# Side-chain changes in a nanobody designed against a ChrR-like cupin

The target was a ChrR-like cupin domain-containing protein from Streptomycetaceae.

Target sequence: MTDLPKGWDIAHDGELAGTEWIPWGTDGRARAKIAARADGYHVAVVEAEPGYRTDPHIHENTEFFYLIEGRVSNQGHTITAGGLFAAAVGSEHNDFVAETKVKYLSIFKL

Starting nanobody, numbered sequentially along the chain: QVQLVESGGGLVQVGGSLRLSCVVSGSTFGQIYMGWYRQAPGKRREMVADIWLGGLAGYAGSVKGRFTISRDNAKKTSYLQMNNVKPEDTGVYYCRLAGYTSYWGQGTQVTVSS

Predicted starting complex, target first:
Amino acid sequence: MTDLPKGWDIAHDGELAGTEWIPWGTDGRARAKIAARADGYHVAVVEAEPGYRTDPHIHENTEFFYLIEGRVSNQGHTITAGGLFAAAVGSEHNDFVAETKVKYLSIFKL
Amino acid sequence: QVQLVESGGGLVQVGGSLRLSCVVSGSTFGQIYMGWYRQAPGKRREMVADIWLGGLAGYAGSVKGRFTISRDNAKKTSYLQMNNVKPEDTGVYYCRLAGYTSYWGQGTQVTVSS
Repeated sequence: MTDLPKGWDIAHDGELAGTEWIPWGTDGRARAKIAARADGYHVAVVEAEPGYRTDPHIHENTEFFYLIEGRVSNQGHTITAGGLFAAAVGSEHNDFVAETKVKYLSIFKL
Repeated sequence: QVQLVESGGGLVQVGGSLRLSCVVSGSTFGQIYMGWYRQAPGKRREMVADIWLGGLAGYAGSVKGRFTISRDNAKKTSYLQMNNVKPEDTGVYYCRLAGYTSYWGQGTQVTVSS
């Protein structure tokens, strides 16, 4: 009854609410839902506590980020709800910290 | 010095079953993603199945319903159960551990005899 169109993945709000949380990051301060995927890209909904930070890394693929709630410090810039970034392949990501409790989308390719 | 070692490959008859294992050694088994990929001669490496740290699994359409991925975090091991194998499943199967950095195993050959 609900087969998706070829090449599409759709996460309705009811299905997303039922999607399992998985641990995110290495310090226990974040969790995520993998909401959709296409062409090797993943759309993750991430919730994190204040003080959550990522380990330094080089982007192997472009990453997109959209802040739904809260405030982060990212690469020396403050981002508040409604703000976003795009980070190109080869760029260094070495300064990401949740300054408040946050909720955001992370769109990345593994 | 993270290393992934696949095992369990070999010759299997059409319609048969085979279980692949991937053991992770090295610093930590905290990566959020493990996957199985395969490559047939002359073709690109393709995703077969993957599994997230919390147990969420995904499958390529060509293997859905026939293959099952699982992981045992205590043993630092990922498993791929291959049932009802087809000639098209022939190839080298690679295990992947991913997060900020990807690690690959050296591969294990699966050959489906008709």

All structures and binding outcomes described here were predicted by computation, and none was measured.

## 1. D50Q and T101L

The starting nanobody served as the first baseline, the design to beat. Its Asp50, in CDR2, formed a salt bridge with target Arg37, while Thr101, in CDR3, grazed target Glu60. The variant carrying D50Q and T101L was predicted to be a much weaker binder and was discarded. It had no reliable pose. Glutamine lacks aspartate's charge, so loss of the salt bridge was a plausible cause, although the leucine may have contributed.

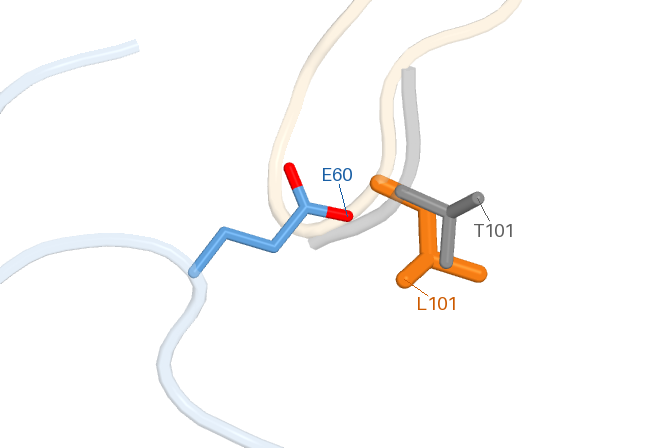
T101L near target Glu60, with the variant overlaid on the earlier pose (old side chain gray, new one orange, target residues blue). The close-ups each come from a single predicted structure, whose polar contacts are dashed; the text follows the consensus of the predictions, so the two can differ.

## 2. Y33L, L53V and S102D

Binder Tyr33, in CDR1, rested on target Leu110, Leu53 lay against target Pro23, and Ser102 brushed target Glu60. With Y33L, L53V and S102D, predicted affinity worsened sharply, and the complex could not be modelled with confidence. Smaller side chains may have loosened both nonpolar contacts, and the aspartate may have repelled Glu60.

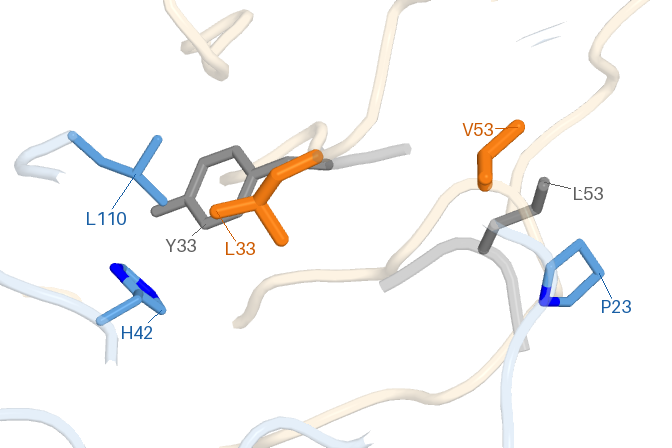
Y33L and L53V with target Pro23, His42 and Leu110.

## 3. L56Q and R96S

The nanobody's Leu56, in CDR2, contacted target Ile34, and its Arg96, in CDR3, lay on target Leu110. L56Q and R96S severely undermined the modelled interaction, leaving the orientation uncertain. Serine lacks the long aliphatic stem with which arginine can cover a leucine, and glutamine is a more polar neighbour for isoleucine. Either could have been responsible.

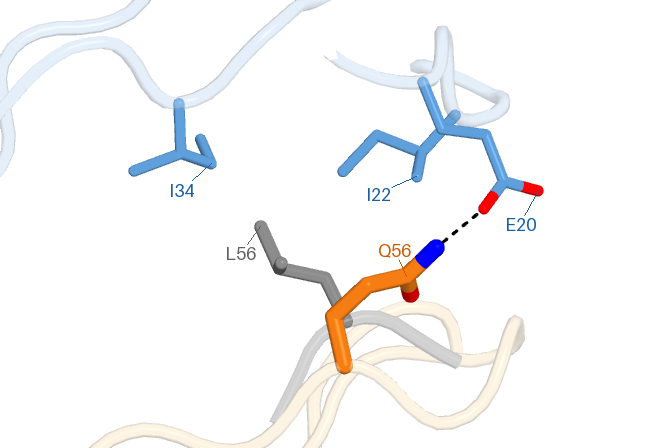
L56Q with target Glu20, Ile22 and Ile34.

## 4. D50S and Y100R

This step altered binder Asp50, the partner of target Arg37, and Tyr100, which sat against target Asp55 and His57. The D50S and Y100R variant was expected to bind far more weakly than the baseline. No dependable structure emerged, perhaps because both a charge pair and an aromatic contact had been removed.

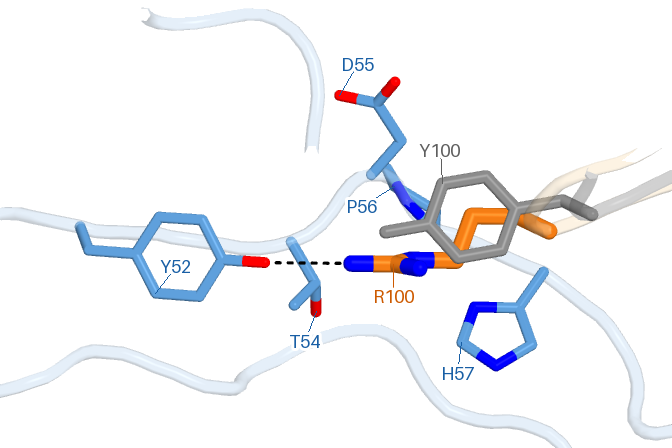
Y100R with target Asp55, Pro56 and His57.

## 5. I32L and Y33D

In CDR1, Ile32 leaned on target Trp24 and Tyr33 on target Leu110. After I32L and Y33D, computed affinity fell steeply, with no convincing placement of the nanobody. Putting a carboxylate against a leucine seemed the likelier culprit, since the other change merely exchanged isomers.

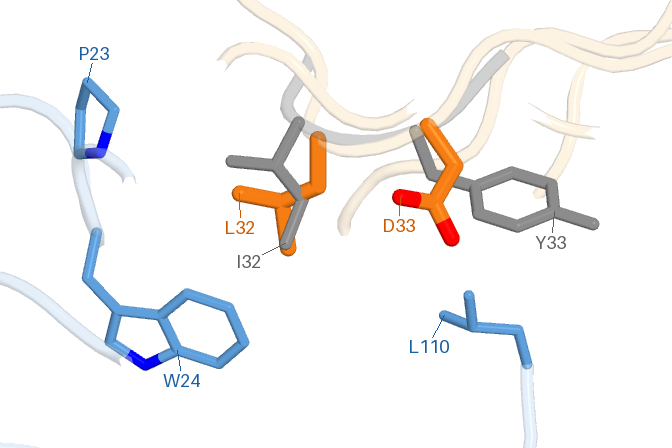
I32L and Y33D overlaid on the earlier pose, with target Pro23, Trp24 and Leu110.

## 6. D50Q and S102F

Binder Asp50 paired with target Arg37, whereas Ser102 only skimmed target Glu60. D50Q and S102F weakened the predicted interaction, though less drastically than the preceding changes, and the pose was again unreliable. The recurring loss with a neutral residue 50 suggested that its charge mattered, but the phenylalanine's effect could not be separated.

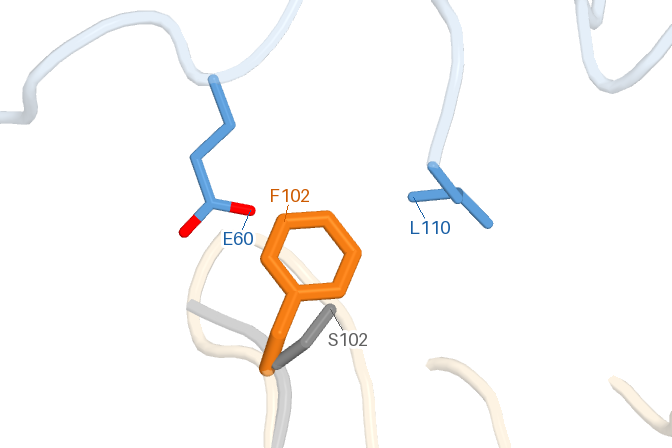
S102F overlaid on the earlier pose, with target Glu60 and Leu110.

## 7. G54N and G58Y

In CDR2, Gly54 lightly touched target Glu20, Ile22 and Pro23, and Gly58 grazed target Arg37. The G54N and G58Y variant was predicted to bind about as well as the baseline and was not adopted. Asn54 hydrogen-bonded to Glu20 and Tyr58 settled against Arg37. However, binder Trp52 lost target Phe108, and binder Leu56 lost target Ile34, so gains and losses may have cancelled.

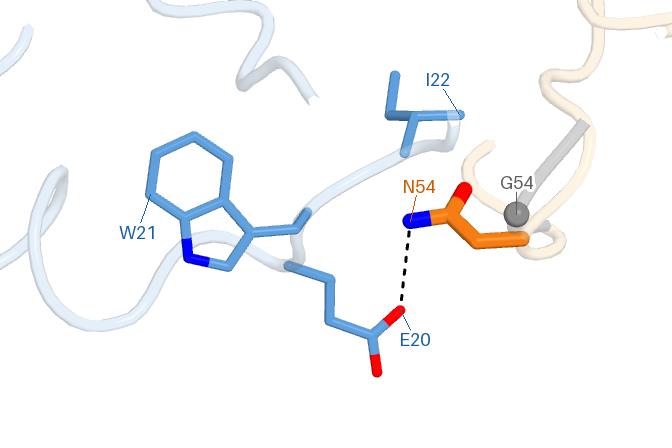
G54N with target Glu20, Trp21 and Ile22.

## 8. Y33R and S102N

Binder Tyr33 covered target Leu110, and Ser102 lay at the fringe of target Glu60. With Y33R and S102N, predicted affinity worsened greatly, and no binding mode was well supported. Leucine, aspartate and arginine at position 33 had now all accompanied losses, hinting that the ring was needed.

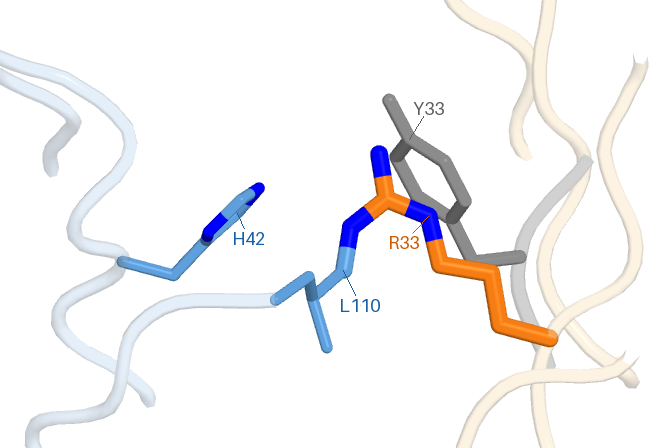
Y33R with target His42 and Leu110.

## 9. Q31L and I32Q

In CDR1, Gln31 had no consistent target contact, while Ile32 rested on target Trp24. Q31L and I32Q reinforced the modelled interaction, and the variant became the baseline. Gln32 still lay on Trp24 but also hydrogen-bonded to the backbone of target Pro23, something isoleucine's side chain cannot do. Leu31 made no lasting contact, which pointed to the glutamine without proving its role.

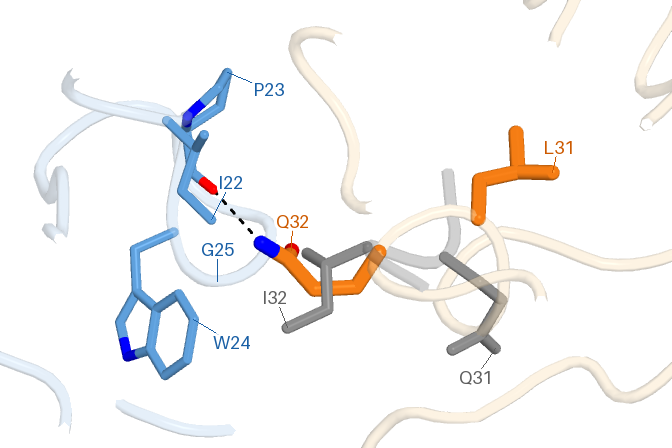
I32Q and Q31L with target Pro23, Trp24 and Gly25.

## 10. L56A, A57T and G99L

Binder Leu56 contacted target Ile34, whereas Ala57 and Gly99 had no regular partners. The variant with L56A, A57T and G99L was predicted to be a stronger binder, and all three changes were carried forward. Leu99 reached target Trp24, Thr57 brushed target Arg37, and binder Trp52 gained a hydrogen bond to target His42. Ala56 lost contact, and binder Tyr100 lost a hydrogen bond to the backbone of target Asp55. Extra nonpolar cover for Trp24 may have outweighed these losses. The dispensability of Leu56 also cast suspicion on R96S in step 3.

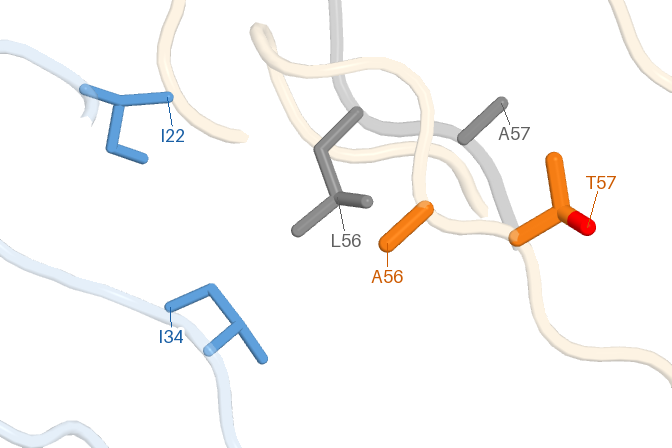
L56A and A57T with target Ile22 and Ile34.

## 11. W52S and L99I

Binder Trp52 nestled among target Ile22, Trp24, Ile34, His42, Phe108 and Leu110, hydrogen-bonding to His42, while Leu99 touched Trp24. After W52S and L99I, computed affinity dropped heavily, and the pose became uncertain. Serine probably left this largely hydrophobic pocket unfilled, a greater disturbance than exchanging leucine for isoleucine.

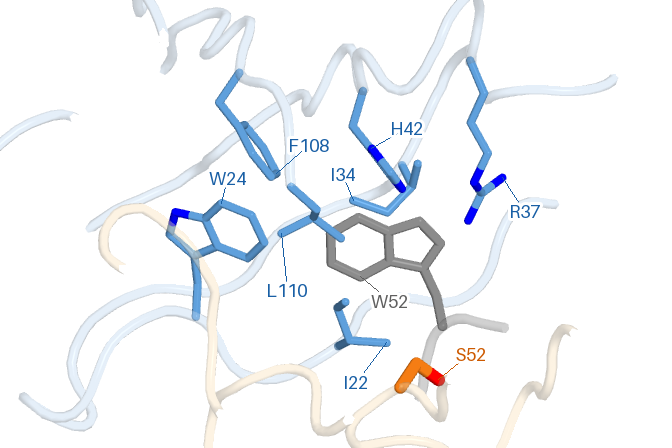
W52S with target Ile22, Trp24, Ile34, His42, Phe108 and Leu110.

## 12. G58P and Y100K

The nanobody's Gly58 grazed target Arg37, and its Tyr100 lay against target His57. G58P and Y100K badly undermined the predicted interaction, and no trustworthy complex resulted. Proline may have strained the backbone, while lysine, like arginine earlier, offered His57 no ring.

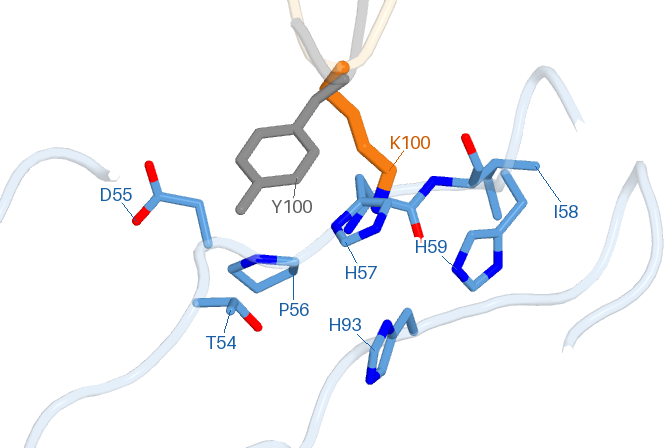
Y100K overlaid on the earlier pose, with target Asp55, Pro56 and His57.

## 13. Y33R, R96Y and S102E

Binder Tyr33 and Arg96 both rested on target Leu110, and Ser102 by now hydrogen-bonded to target Glu60 through its backbone and side chain. The Y33R, R96Y and S102E variant was expected to be a far weaker binder. Its pose was unresolved. It plausibly disturbed the packing around Leu110 while setting like charges together at Glu60.

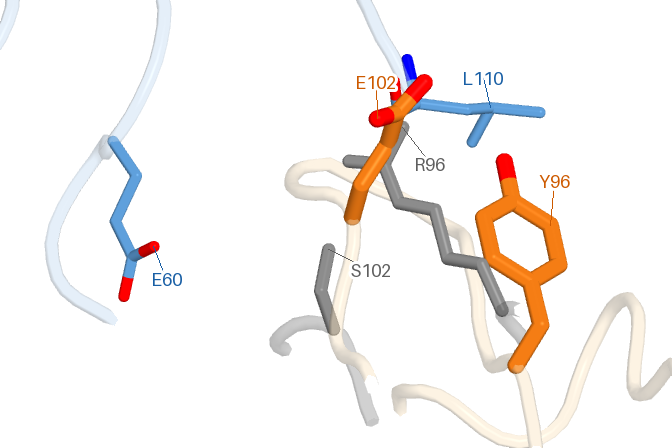
S102E and R96Y with target Glu60 and Leu110.

## 14. D50G, G54Q and A98L

Binder Asp50 held target Arg37, Gly54 skimmed target Glu20 and Ile22, and Ala98 just reached target Leu110. With D50G, G54Q and A98L, predicted affinity worsened severely, leaving no credible pose. Loss of the salt bridge was again a candidate explanation, as was crowding by the larger side chains.

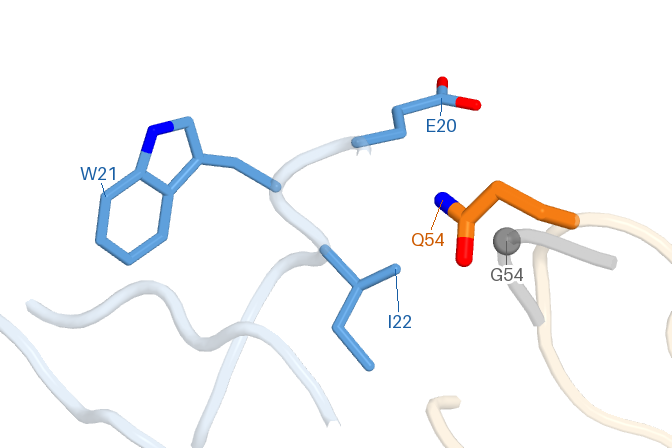
G54Q with target Glu20, Trp21 and Ile22.

## 15. F29R, D50E and L99K

Binder Phe29 lay on target Thr26, Asp50 paired with target Arg37, and Leu99 touched target Trp24. F29R, D50E and L99K left the predicted strength of the interaction essentially undisturbed, and the baseline was retained.

Glu50 preserved the salt bridge and also packed against and hydrogen-bonded to target His42, supporting the idea that this position needed an acid. Arg29 hydrogen-bonded to Thr26 and formed a salt bridge with target Asp55. Lys99 lay across target Trp24, Phe108 and Leu110, and binder Gln32 gained a hydrogen bond to the backbone of target Gly25. Perhaps offsetting these gains, binder Trp52 and Ser102 lost their hydrogen bonds to target His42 and Glu60, respectively.

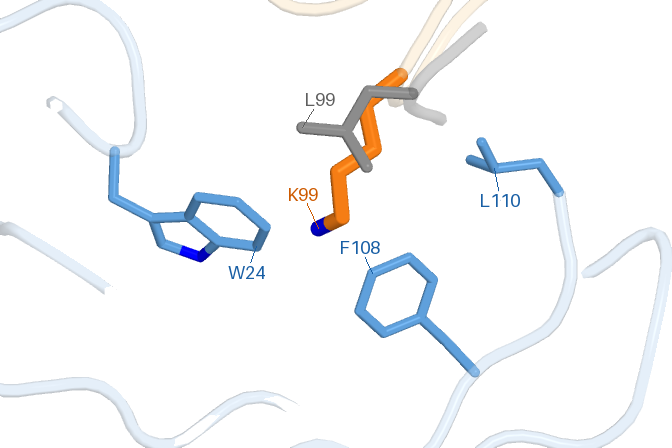
L99K with target Trp24, Phe108 and Leu110.

## 16. D50S and S102Y

Binder Asp50 and Ser102 made polar links to target Arg37 and Glu60, respectively. The D50S and S102Y variant was predicted to bind much more weakly, and it could not be placed reliably. The salt bridge was no longer possible, and tyrosine may have been too bulky to reproduce serine's hydrogen bonding.

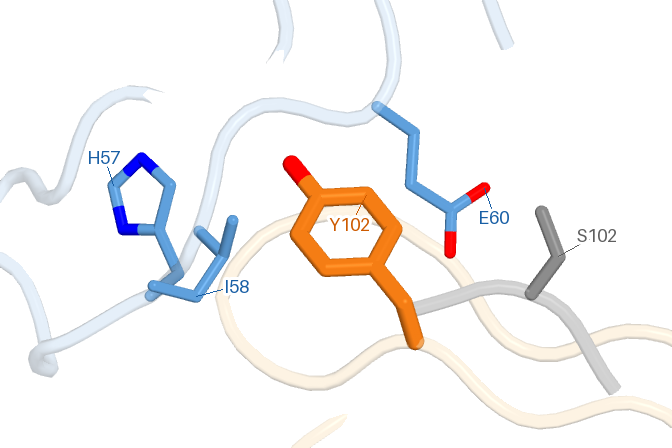
S102Y with target His57, Ile58 and Glu60.

## 17. F29Y, Y33D and T57I

Binder Phe29 contacted target Thr26, Tyr33 covered target Leu110, and Thr57 brushed target Arg37. Following F29Y, Y33D and T57I, computed affinity declined sharply, with no well-defined pose. Y33D, shared with step 5 and the most radical of these changes, was the likeliest cause.

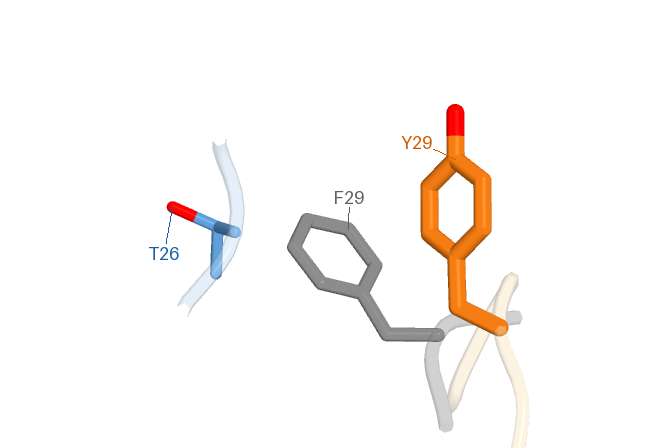
F29Y overlaid on the earlier pose, with target Thr26.

## 18. F29S, W52F and Y100W

Binder Phe29 rested on target Thr26, Trp52 filled the pocket beside target His42, and Tyr100 lay against target His57. F29S, W52F and Y100W reinforced the predicted interaction, and the variant became the baseline.

Ser29 hydrogen-bonded to target Asp55, and Trp100 stayed on His57. Phe52 kept target Ile22, Trp24, Ile34 and His42, but gave up target Phe108, Leu110 and the hydrogen bond to His42. Binder Gln32 gained a hydrogen bond to the backbone of target Gly25, and binder Ala56 met Ile22. Retaining rings at positions 52 and 100 while adding polar contacts in CDR1 may explain the gain, although no change was tested alone.

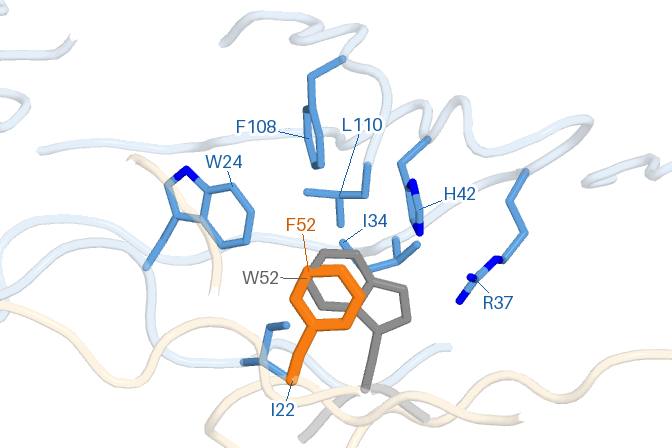
W52F with target Ile22, Trp24, Ile34, His42, Phe108 and Leu110.

## The final design and the target's preferences

The best design combined the changes from steps 9, 10 and 18. It was predicted to bind far better than the starting nanobody, with moderate confidence in the modelled interface.

Final sequence: QVQLVESGGGLVQVGGSLRLSCVVSGSTSGLQYMGWYRQAPGKRREMVADIFLGGATGYAGSVKGRFTISRDNAKKTSYLQMNNVKPEDTGVYYCRLALWTSYWGQGTQVTVSS

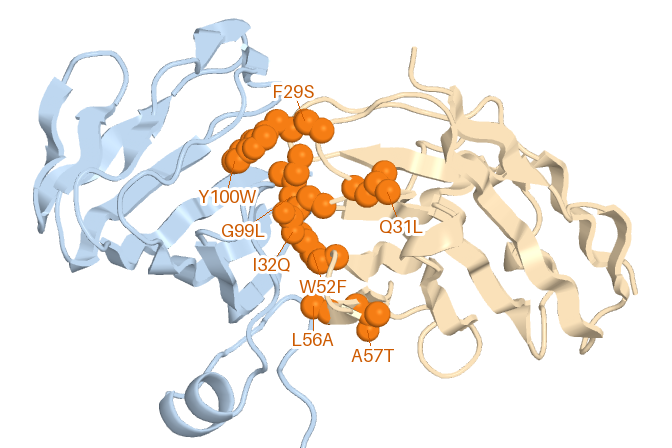
The final complex, with the target pale blue, the binder pale orange and side chains differing from the start as orange spheres.

Because changes always came in groups, the preferences of individual positions remained inferences. The predictions favored an aromatic residue at binder position 52, in the pocket formed by target Ile22, Trp24, Ile34 and His42, and an acid at position 50, opposite target Arg37. They also favored tyrosine at 33 against target Leu110 and a large ring at 100 against target His57. Leucine suited position 99, where it finally covered target Trp24, Phe108 and Leu110, and lysine appeared tolerable there.

Around this core, the favored design used glutamine at 32 to engage the backbone of target Pro23 and Gly25, and serine at 29 to reach target Asp55. It kept Leu53 on target Pro23, Ser102 hydrogen-bonded to target Glu60, and Arg96, which ultimately both lay on Leu110 and formed a salt bridge with Glu60. The predictions argued against neutralizing position 50, removing the rings at 33, 52 or 100, and replacing Arg96 or Ser102.